User: The target is a FAS1 domain-containing protein from Sinosporangium, possibly just one domain of it: MAGKPVVTAAASSPTLTTFAAAVKRADLTETLNKAKDITVFIPSNEAFSKVPKDKLSQLLGDKQKLTKVLNYHVVEGRKTPDDLKQGTLQTIDGGELITKNENGEITVNDAKVTCGNITTANATVYIIDKVLQPE

The starting binder is a nanobody, numbered sequentially along its chain: QVQLVESGGGLVQAGGSLRLSCAASGFTFRPFEMAWYRQAPGKEREWVAAINLRMDKTRYADSVKGRFTISRDNAKNTVYLQMNSLKPEDTAVYYCNVQGPRKRGYENDYWGQGTQVTVSA

Modelled complex:
Amino acid sequence: MAGKPVVTAAASSPTLTTFAAAVKRADLTETLNKAKDITVFIPSNEAFSKVPKDKLSQLLGDKQKLTKVLNYHVVEGRKTPDDLKQGTLQTIDGGELITKNENGEITVNDAKVTCGNITTANATVYIIDKVLQPE
Amino acid sequence: QVQLVESGGGLVQAGGSLRLSCAASGFTFRPFEMAWYRQAPGKEREWVAAINLRMDKTRYADSVKGRFTISRDNAKNTVYLQMNSLKPEDTAVYYCNVQGPRKRGYENDYWGQGTQVTVSA
């Protein structure tokens, strides 16, 4: 992942392909790949499988809502595991994420980080086990 | 004391152009998104265009894509909607919307009073 911008890296990863496809559907590929020093919470394909099929279809078919959901996964700045001890982060959508890091066990809202602090060319990535939904 | 003041509406013939402005003031926060919505009589308010201010990314409803352009003036805290090739179905009250940071349990959306756009055949 380290030599690639974040969406390109996700598209090359066999477990993150649904996220990359969603970003492309929302026309956010270039925006996120060119952004300087962001943090992205990427749901795995397994995380997407936990979304009921009718709700996932509605999300992917509504580009305005899809864009807001995807932006809710993105934070300005590269956030380290220590930064996630702060308890809150503001996303580029404007919604708030609640973060906890207790002895390396990291959560974001009710999602667990399964693999974190991954370096890409322009972003730090945390792979999560649930799709984050803005309220 | 957030204030959003729309201007630039009016009556125009089909095929014509208008430029809407939304002057935003009074924020104690850094906005995340500015958007235009519209509401025709007897219809629900619908989204028209938005700009995410953190990524500087614009997006448009399919019905206006290619005809309308959203832009901003950072120095004046103003967002614009350039509306070209106007059609009678674009007739509506156009509303400016600003979204601020949302904390848990708080909505932080601000709306202007709207400006009327009327497109005659």
């Amino acid at each position: 992942m380290a030599g690639k911008p974040v969406v390109t890296a996700a598209a090359s990863s066999p477990t993150l392909t649904t996220f990359a496809a969603a970003v492309k559907r929302a026309d956010l590929t270039e925006t996120l790949n060119k952004a300087k020093d962001i943090t992205v919470f990427i749901p795995s394909n397994e995380a997407f499988s936990k979304v009921p099929k009718d709700k996932l279809s509605q999300l992917l078919g509504d580009k305005q809502k899809l864009t807001k959901v995807l932006n809710y996964h993105v934070v300005e700045g590269r956030k380290t595991p220590d930064d996630l001890k702060q308890g809150t982060l503001q996303t580029i959508d404007g919604g708030e994420l609640i973060t906890k890091n207790e002895n390396g066990e990291i959560t974001v809202n009710d999602a667990k980080v399964t693999c974190g602090n991954i370096t890409t060319a322009n972003a730090t990535v945390y792979i999560i086990d649930k799709v984050l939904q803005p309220e | 004391q957030v204030q959003l003041v729309e201007s630039g509406g009016g009556l125009v013939q089909a095929g014509g152009s208008l430029r809407l402005s939304c002057a935003a003031s009074g924020f104690t926060f850094r906005p995340f998104e500015m958007a235009w919505y519209r509401q025709a009589p007897g219809k629900e308010r619908e989204w028209v265009a938005a700009i995410n201010l953190r990524m500087d990314k614009t997006r448009y409803a399919d019905s206006v894509k290619g005809r309308f352009t959203i832009s901003r003036d950072n120095a004046k805290n103003t967002v614009y909607l350039q509306m070209n090739s106007l059609k009678p179905e674009d007739t509506a009250v156009y509303y400016c919307n600003v979204q601020g940071p949302r904390k848990r349990g708080y909505e932080n959306d601000y709306w202007g009073q709207g400006t009327q756009v009327t497109v005659s055949a």

Where do they meet?

Advisor: On a target surface combining helices, strands and a loop around Ile92 and Asp93. The binder's CDR1 and CDR3 meet that loop and its neighbours, while CDR2 stretches from Ile92 to the helices bearing Thr31 and Gln64. All structures and binding effects here are computed, not measured. Each mutant is made from, and compared with, the best design so far, the incumbent.

User: Assume R59F is introduced. Is binding predicted to drop?

Advisor: Yes, it is predicted to drop. In CDR2, Arg59 hydrogen-bonds to the target's Gln64 and rests on Thr67, though close to the like-charged Lys68. Phenylalanine keeps Thr67 and reaches Leu28 but cannot make that bond. The binder's Tyr37 picks up Gln64 and Lys103 meets the target's Glu96, while Arg54 and Lys57 lose some packing. The rearrangement apparently costs more than it returns.

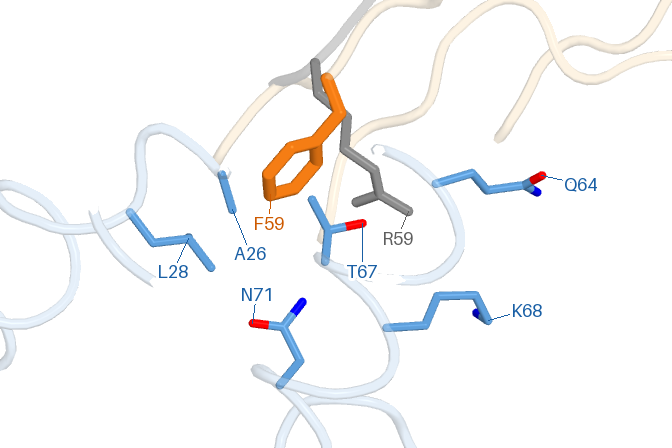
R59F, with the old side chain in gray, the new one in orange and target residues, including Leu28, Gln64 and Thr67, in blue. Here and below, any dashes link polar atoms that lie close in one sampled model; the text counts only contacts that most of the models share.

User: If we swap in F32Y, does the binder hold on any differently?

Advisor: Yes, its predicted hold is far weaker. Phe32, in CDR1, lies against the target's Gln90, Ile92, Asp93 and Gly94. With tyrosine, no reliable pose emerges, so there may be no room for the added hydroxyl.

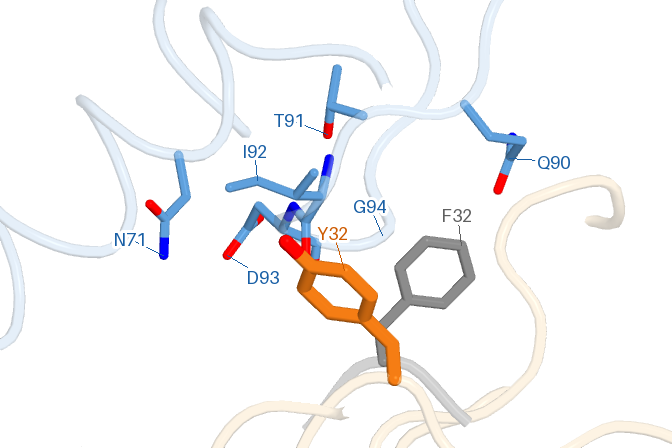
F32Y laid onto the earlier pose, beside target residues Gln90 to Gly94.

User: Would an R54Q mutant lose grip on the target?

Advisor: Yes, its modelled grip loosens greatly. Arg54, in CDR2, lies against the target's Glu76 and Ile92, whereas glutamine reaches only Ile92. A shorter, neutral side chain probably suits the acidic Glu76 less well in this pose.

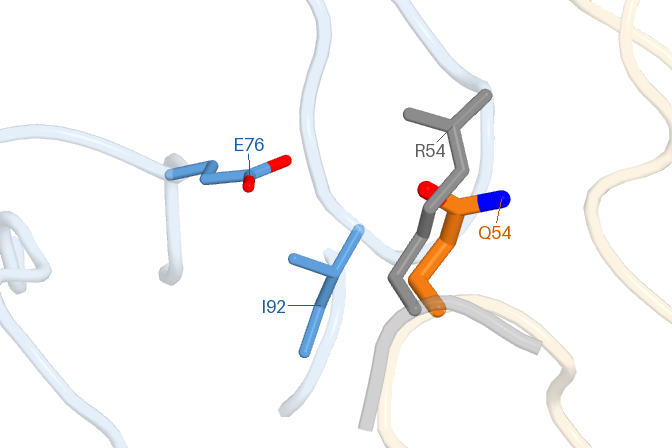
R54Q with target residues Glu76 and Ile92.

User: Does R54D lose or gain affinity relative to the incumbent?

Advisor: It loses a great deal of predicted affinity, and its placement becomes uncertain. Aspartate lacks arginine's reach and would bring a negative charge toward the target's Glu76, which plausibly disfavors this pose.

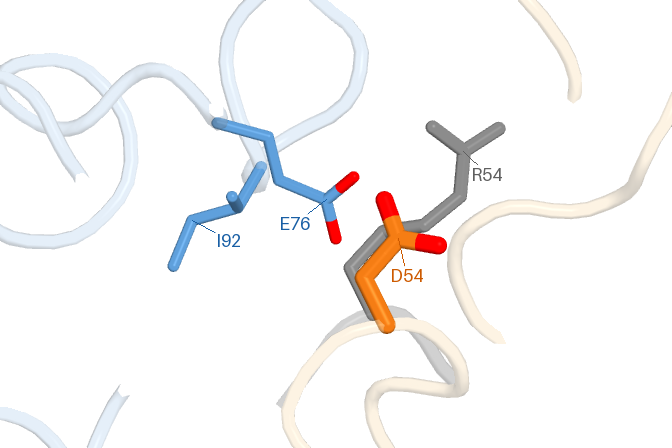
R54D with target residues Glu76 and Ile92.

User: After P101V, does the nanobody bind more or less avidly?

Advisor: Far less avidly, the predictions suggest, with no dependable pose. Pro101, in CDR3, only grazes the target's Gln90 and Gly94, so contacts hardly explain the loss. Proline's rigid backbone may hold the loop in shape.

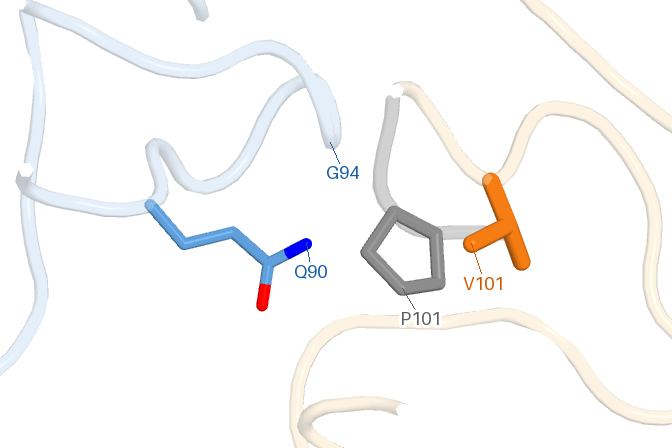
P101V with target residues Gln90 and Gly94.

User: Explain what R59H does to binding.

Advisor: It severely impairs predicted binding. No convincing pose replaces the one in which Arg59 meets the target's Gln64 and Thr67. Like phenylalanine, histidine puts a rigid ring where a flexible chain was, which may fit poorly against this helix.

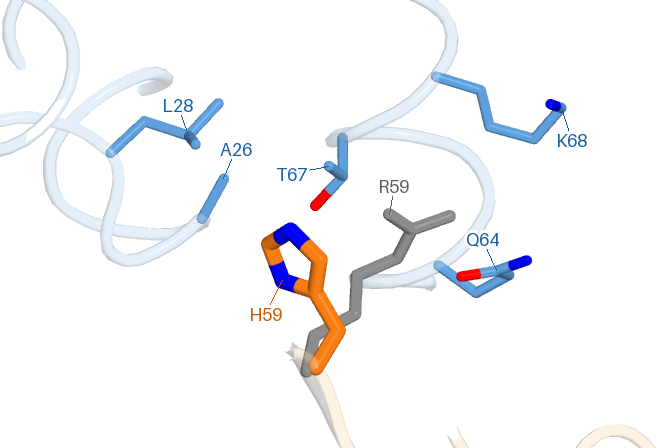
R59H laid onto the earlier pose, near target residues Gln64, Thr67 and Lys68.

User: Assume F32V is introduced. Is binding predicted to drop?

Advisor: No, it is predicted to rise, and this mutant becomes the incumbent. Valine keeps the target's Asp93 and Gly94 but gives up Gln90 and Ile92. Gln90 now hydrogen-bonds with the binder's Arg54 and packs against Pro101, while the binder's Glu33 and Gln99 release the target's Lys68. Given the tyrosine result, a smaller side chain seems to let its neighbours settle closer.

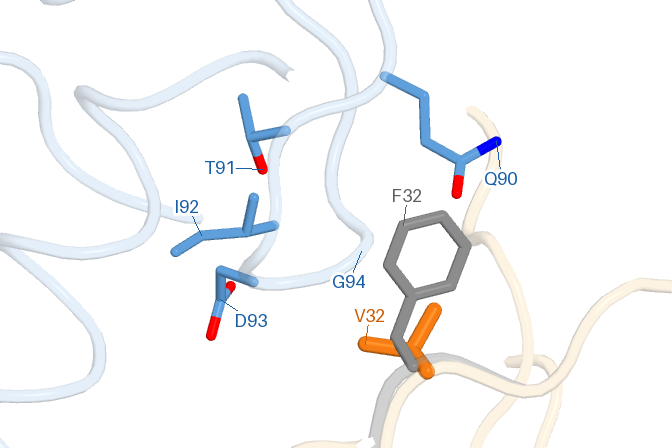
F32V with target residues Gln90, Ile92, Asp93 and Gly94.

User: If we swap in R59L, does the binder hold on any differently?

Advisor: Not really; the predicted hold is about the same, so the incumbent stays. Leucine trades the hydrogen bond to the target's Gln64 for packing along Lys63, Gln64 and Thr67. The target's Lys68 regains its salt bridge with the binder's Glu33 and is no longer close to the like-charged Arg102. Arginine thus looks replaceable here, although the ring substitutions were made before F32V and are not strictly comparable.

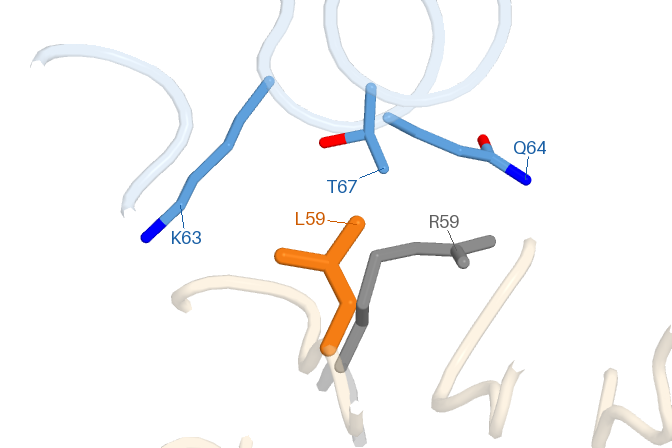
R59L with target residues Lys63, Gln64 and Thr67.

User: Would an R54G mutant lose grip?

Advisor: Yes, its computed grip is much looser. In the incumbent, Arg54 forms a salt bridge with the target's Glu76, hydrogen-bonds to Gln90 and rests on Ile92. Glycine merely brushes Glu76, and losing those interactions probably explains the drop.

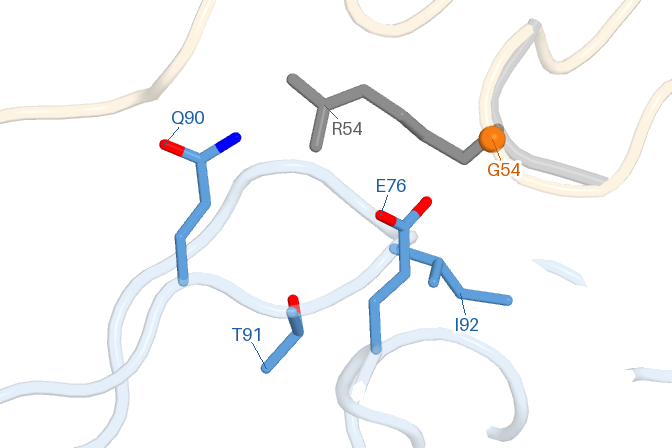
R54G with target residues Glu76, Gln90 and Ile92.

User: Does R54E lose or gain affinity?

Advisor: Neither, by prediction, and the incumbent stays. However, the binder adopts a different pose, in which Glu54 has no lasting contact with the target. This does not show that glutamate can do arginine's job beside the target's Glu76, and the contacts leave the level outcome unexplained.

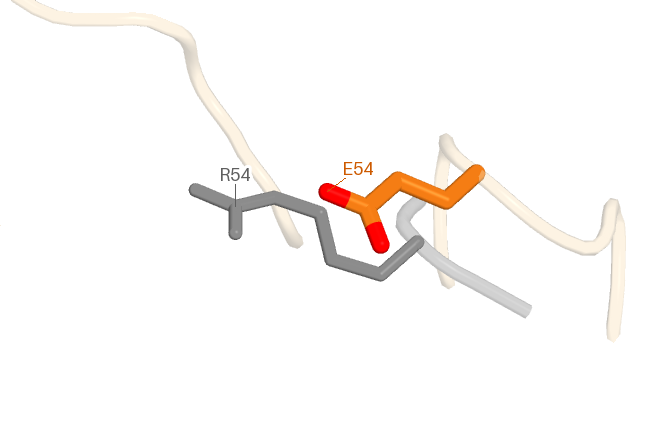
R54E, with the old binder laid onto the new pose and no target residue near enough to draw.

User: After K57S, does the nanobody bind more or less avidly?

Advisor: Apparently neither; modelled binding is about level, and the substitution is not kept. Lys57, in CDR2, hydrogen-bonds to the backbone of the target's Asp27 and touches Leu28, while serine rests on Thr31 instead. The lysine's contacts seem dispensable.

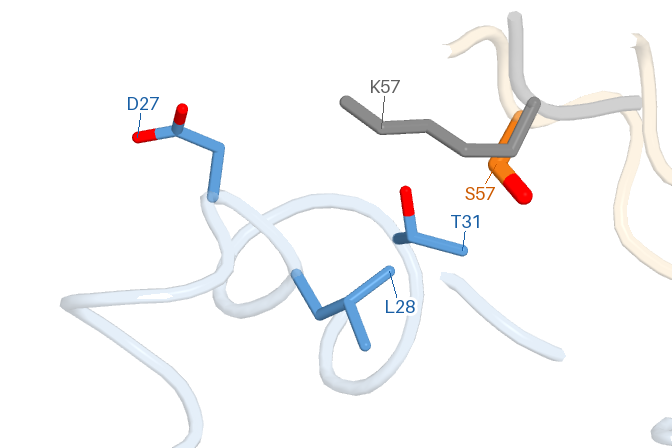
K57S with target residues Asp27, Leu28 and Thr31.

User: Explain what R104H does to binding.

Advisor: It leaves predicted binding roughly unchanged, so the incumbent stands. Neither arginine nor histidine at this CDR3 position touches the target consistently. The pose changes, though, so the result says little about local chemistry.

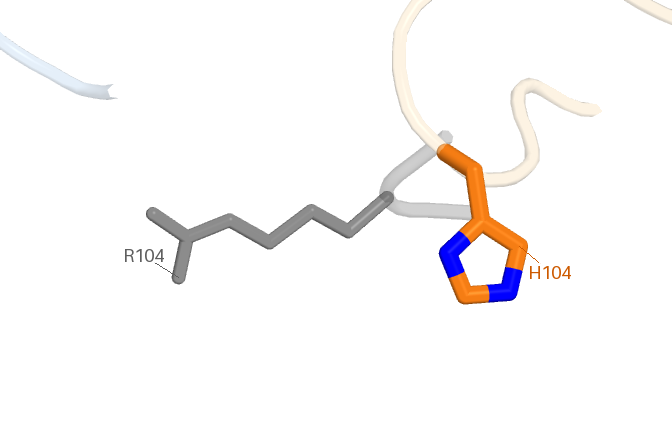
R104H, with the old binder laid onto the new pose and no target residue near enough to draw.

User: Assume N52F is introduced. Is binding predicted to drop?

Advisor: Yes, it is predicted to drop sharply. Asn52, in CDR2, hydrogen-bonds to the backbone of the target's Ile92. Phenylalanine cannot, and lies against Thr67 and Lys68 instead. The binder's Arg54 loses its bond to Gln90, and Arg59 leaves Gln64 and Thr67 for the backbone of Ala26. Glu33 regains its salt bridge to the target's Lys68, but the bulky ring seems to dislodge too much of CDR2.

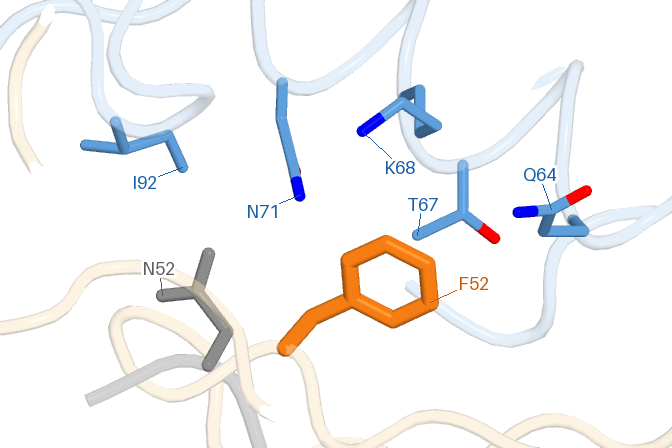
N52F with target residues Thr67, Lys68 and Ile92.

User: If we swap in K103V, does the binder hold on any differently?

Advisor: Not really; the predicted hold is much the same, and the incumbent remains. Lysine and valine at this CDR3 position both just skim the target's Glu96, so the positive charge probably contributes little.

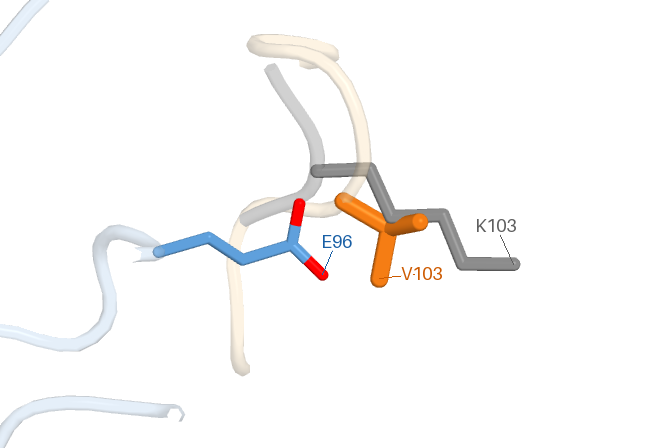
K103V with target residue Glu96.

User: Would an R102Y mutant lose grip?

Advisor: No, its predicted grip tightens, making it the incumbent. Arg102, in CDR3, forms a salt bridge with the target's Asp93 but sits near the positive Lys68. Tyrosine gives up the bridge and hydrogen-bonds to both residues, keeping the packing along Asp93, Gly94 and Gly95 and the backbone-to-backbone bond with Gly94. The binder's Gln99 also gains a bond to the Asp93 backbone. A neutral side chain that can donate and accept hydrogen bonds plausibly suits these opposite charges better.

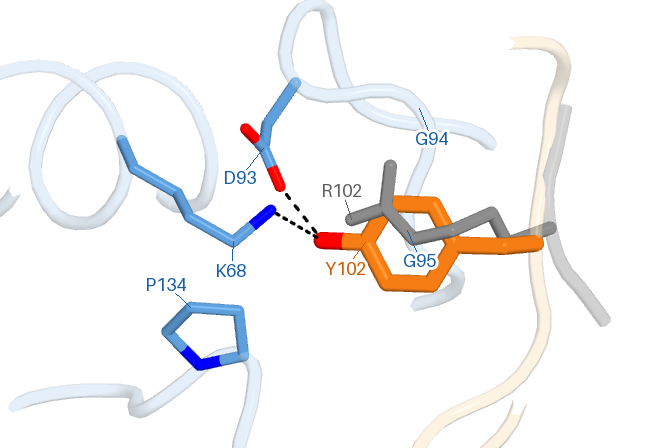
R102Y with target residues Lys68, Asp93, Gly94 and Gly95.

User: Which design comes out best overall?

Advisor: The one carrying F32V and R102Y, which has a confidently modelled interface and is predicted to bind far better than the start: QVQLVESGGGLVQAGGSLRLSCAASGFTFRPVEMAWYRQAPGKEREWVAAINLRMDKTRYADSVKGRFTISRDNAKNTVYLQMNSLKPEDTAVYYCNVQGPYKRGYENDYWGQGTQVTVSA

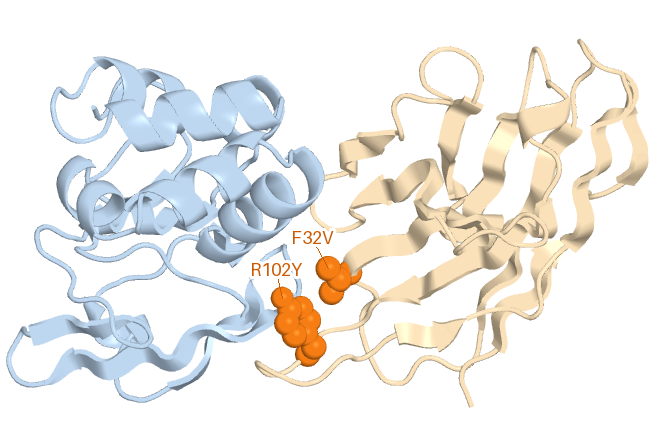
The final complex, with the target in pale blue, the binder in pale orange and the side chains changed by F32V and R102Y as orange spheres.

User: What does this target want from a binder?

Advisor: The predictions favor a close fit around the target's Gln90 to Gly95. On the binder, that means compact valine at 32, tyrosine at 102 linking the target's Lys68 and Asp93, and proline at 101, probably for loop shape. Asn52 supplies a hydrogen bond to the target's Ile92 backbone, and in this pose position 54 favors long, positive arginine, reaching Glu76 and Gln90.

There is more freedom at binder position 59, where arginine or leucine serves, and at 57 and 103, which tolerate serine and valine respectively. The predictions argue against tyrosine at 32, phenylalanine at 52, valine at 101, phenylalanine or histidine at 59, and glutamine, aspartate or glycine at 54. Glutamate there stays level only with a different pose.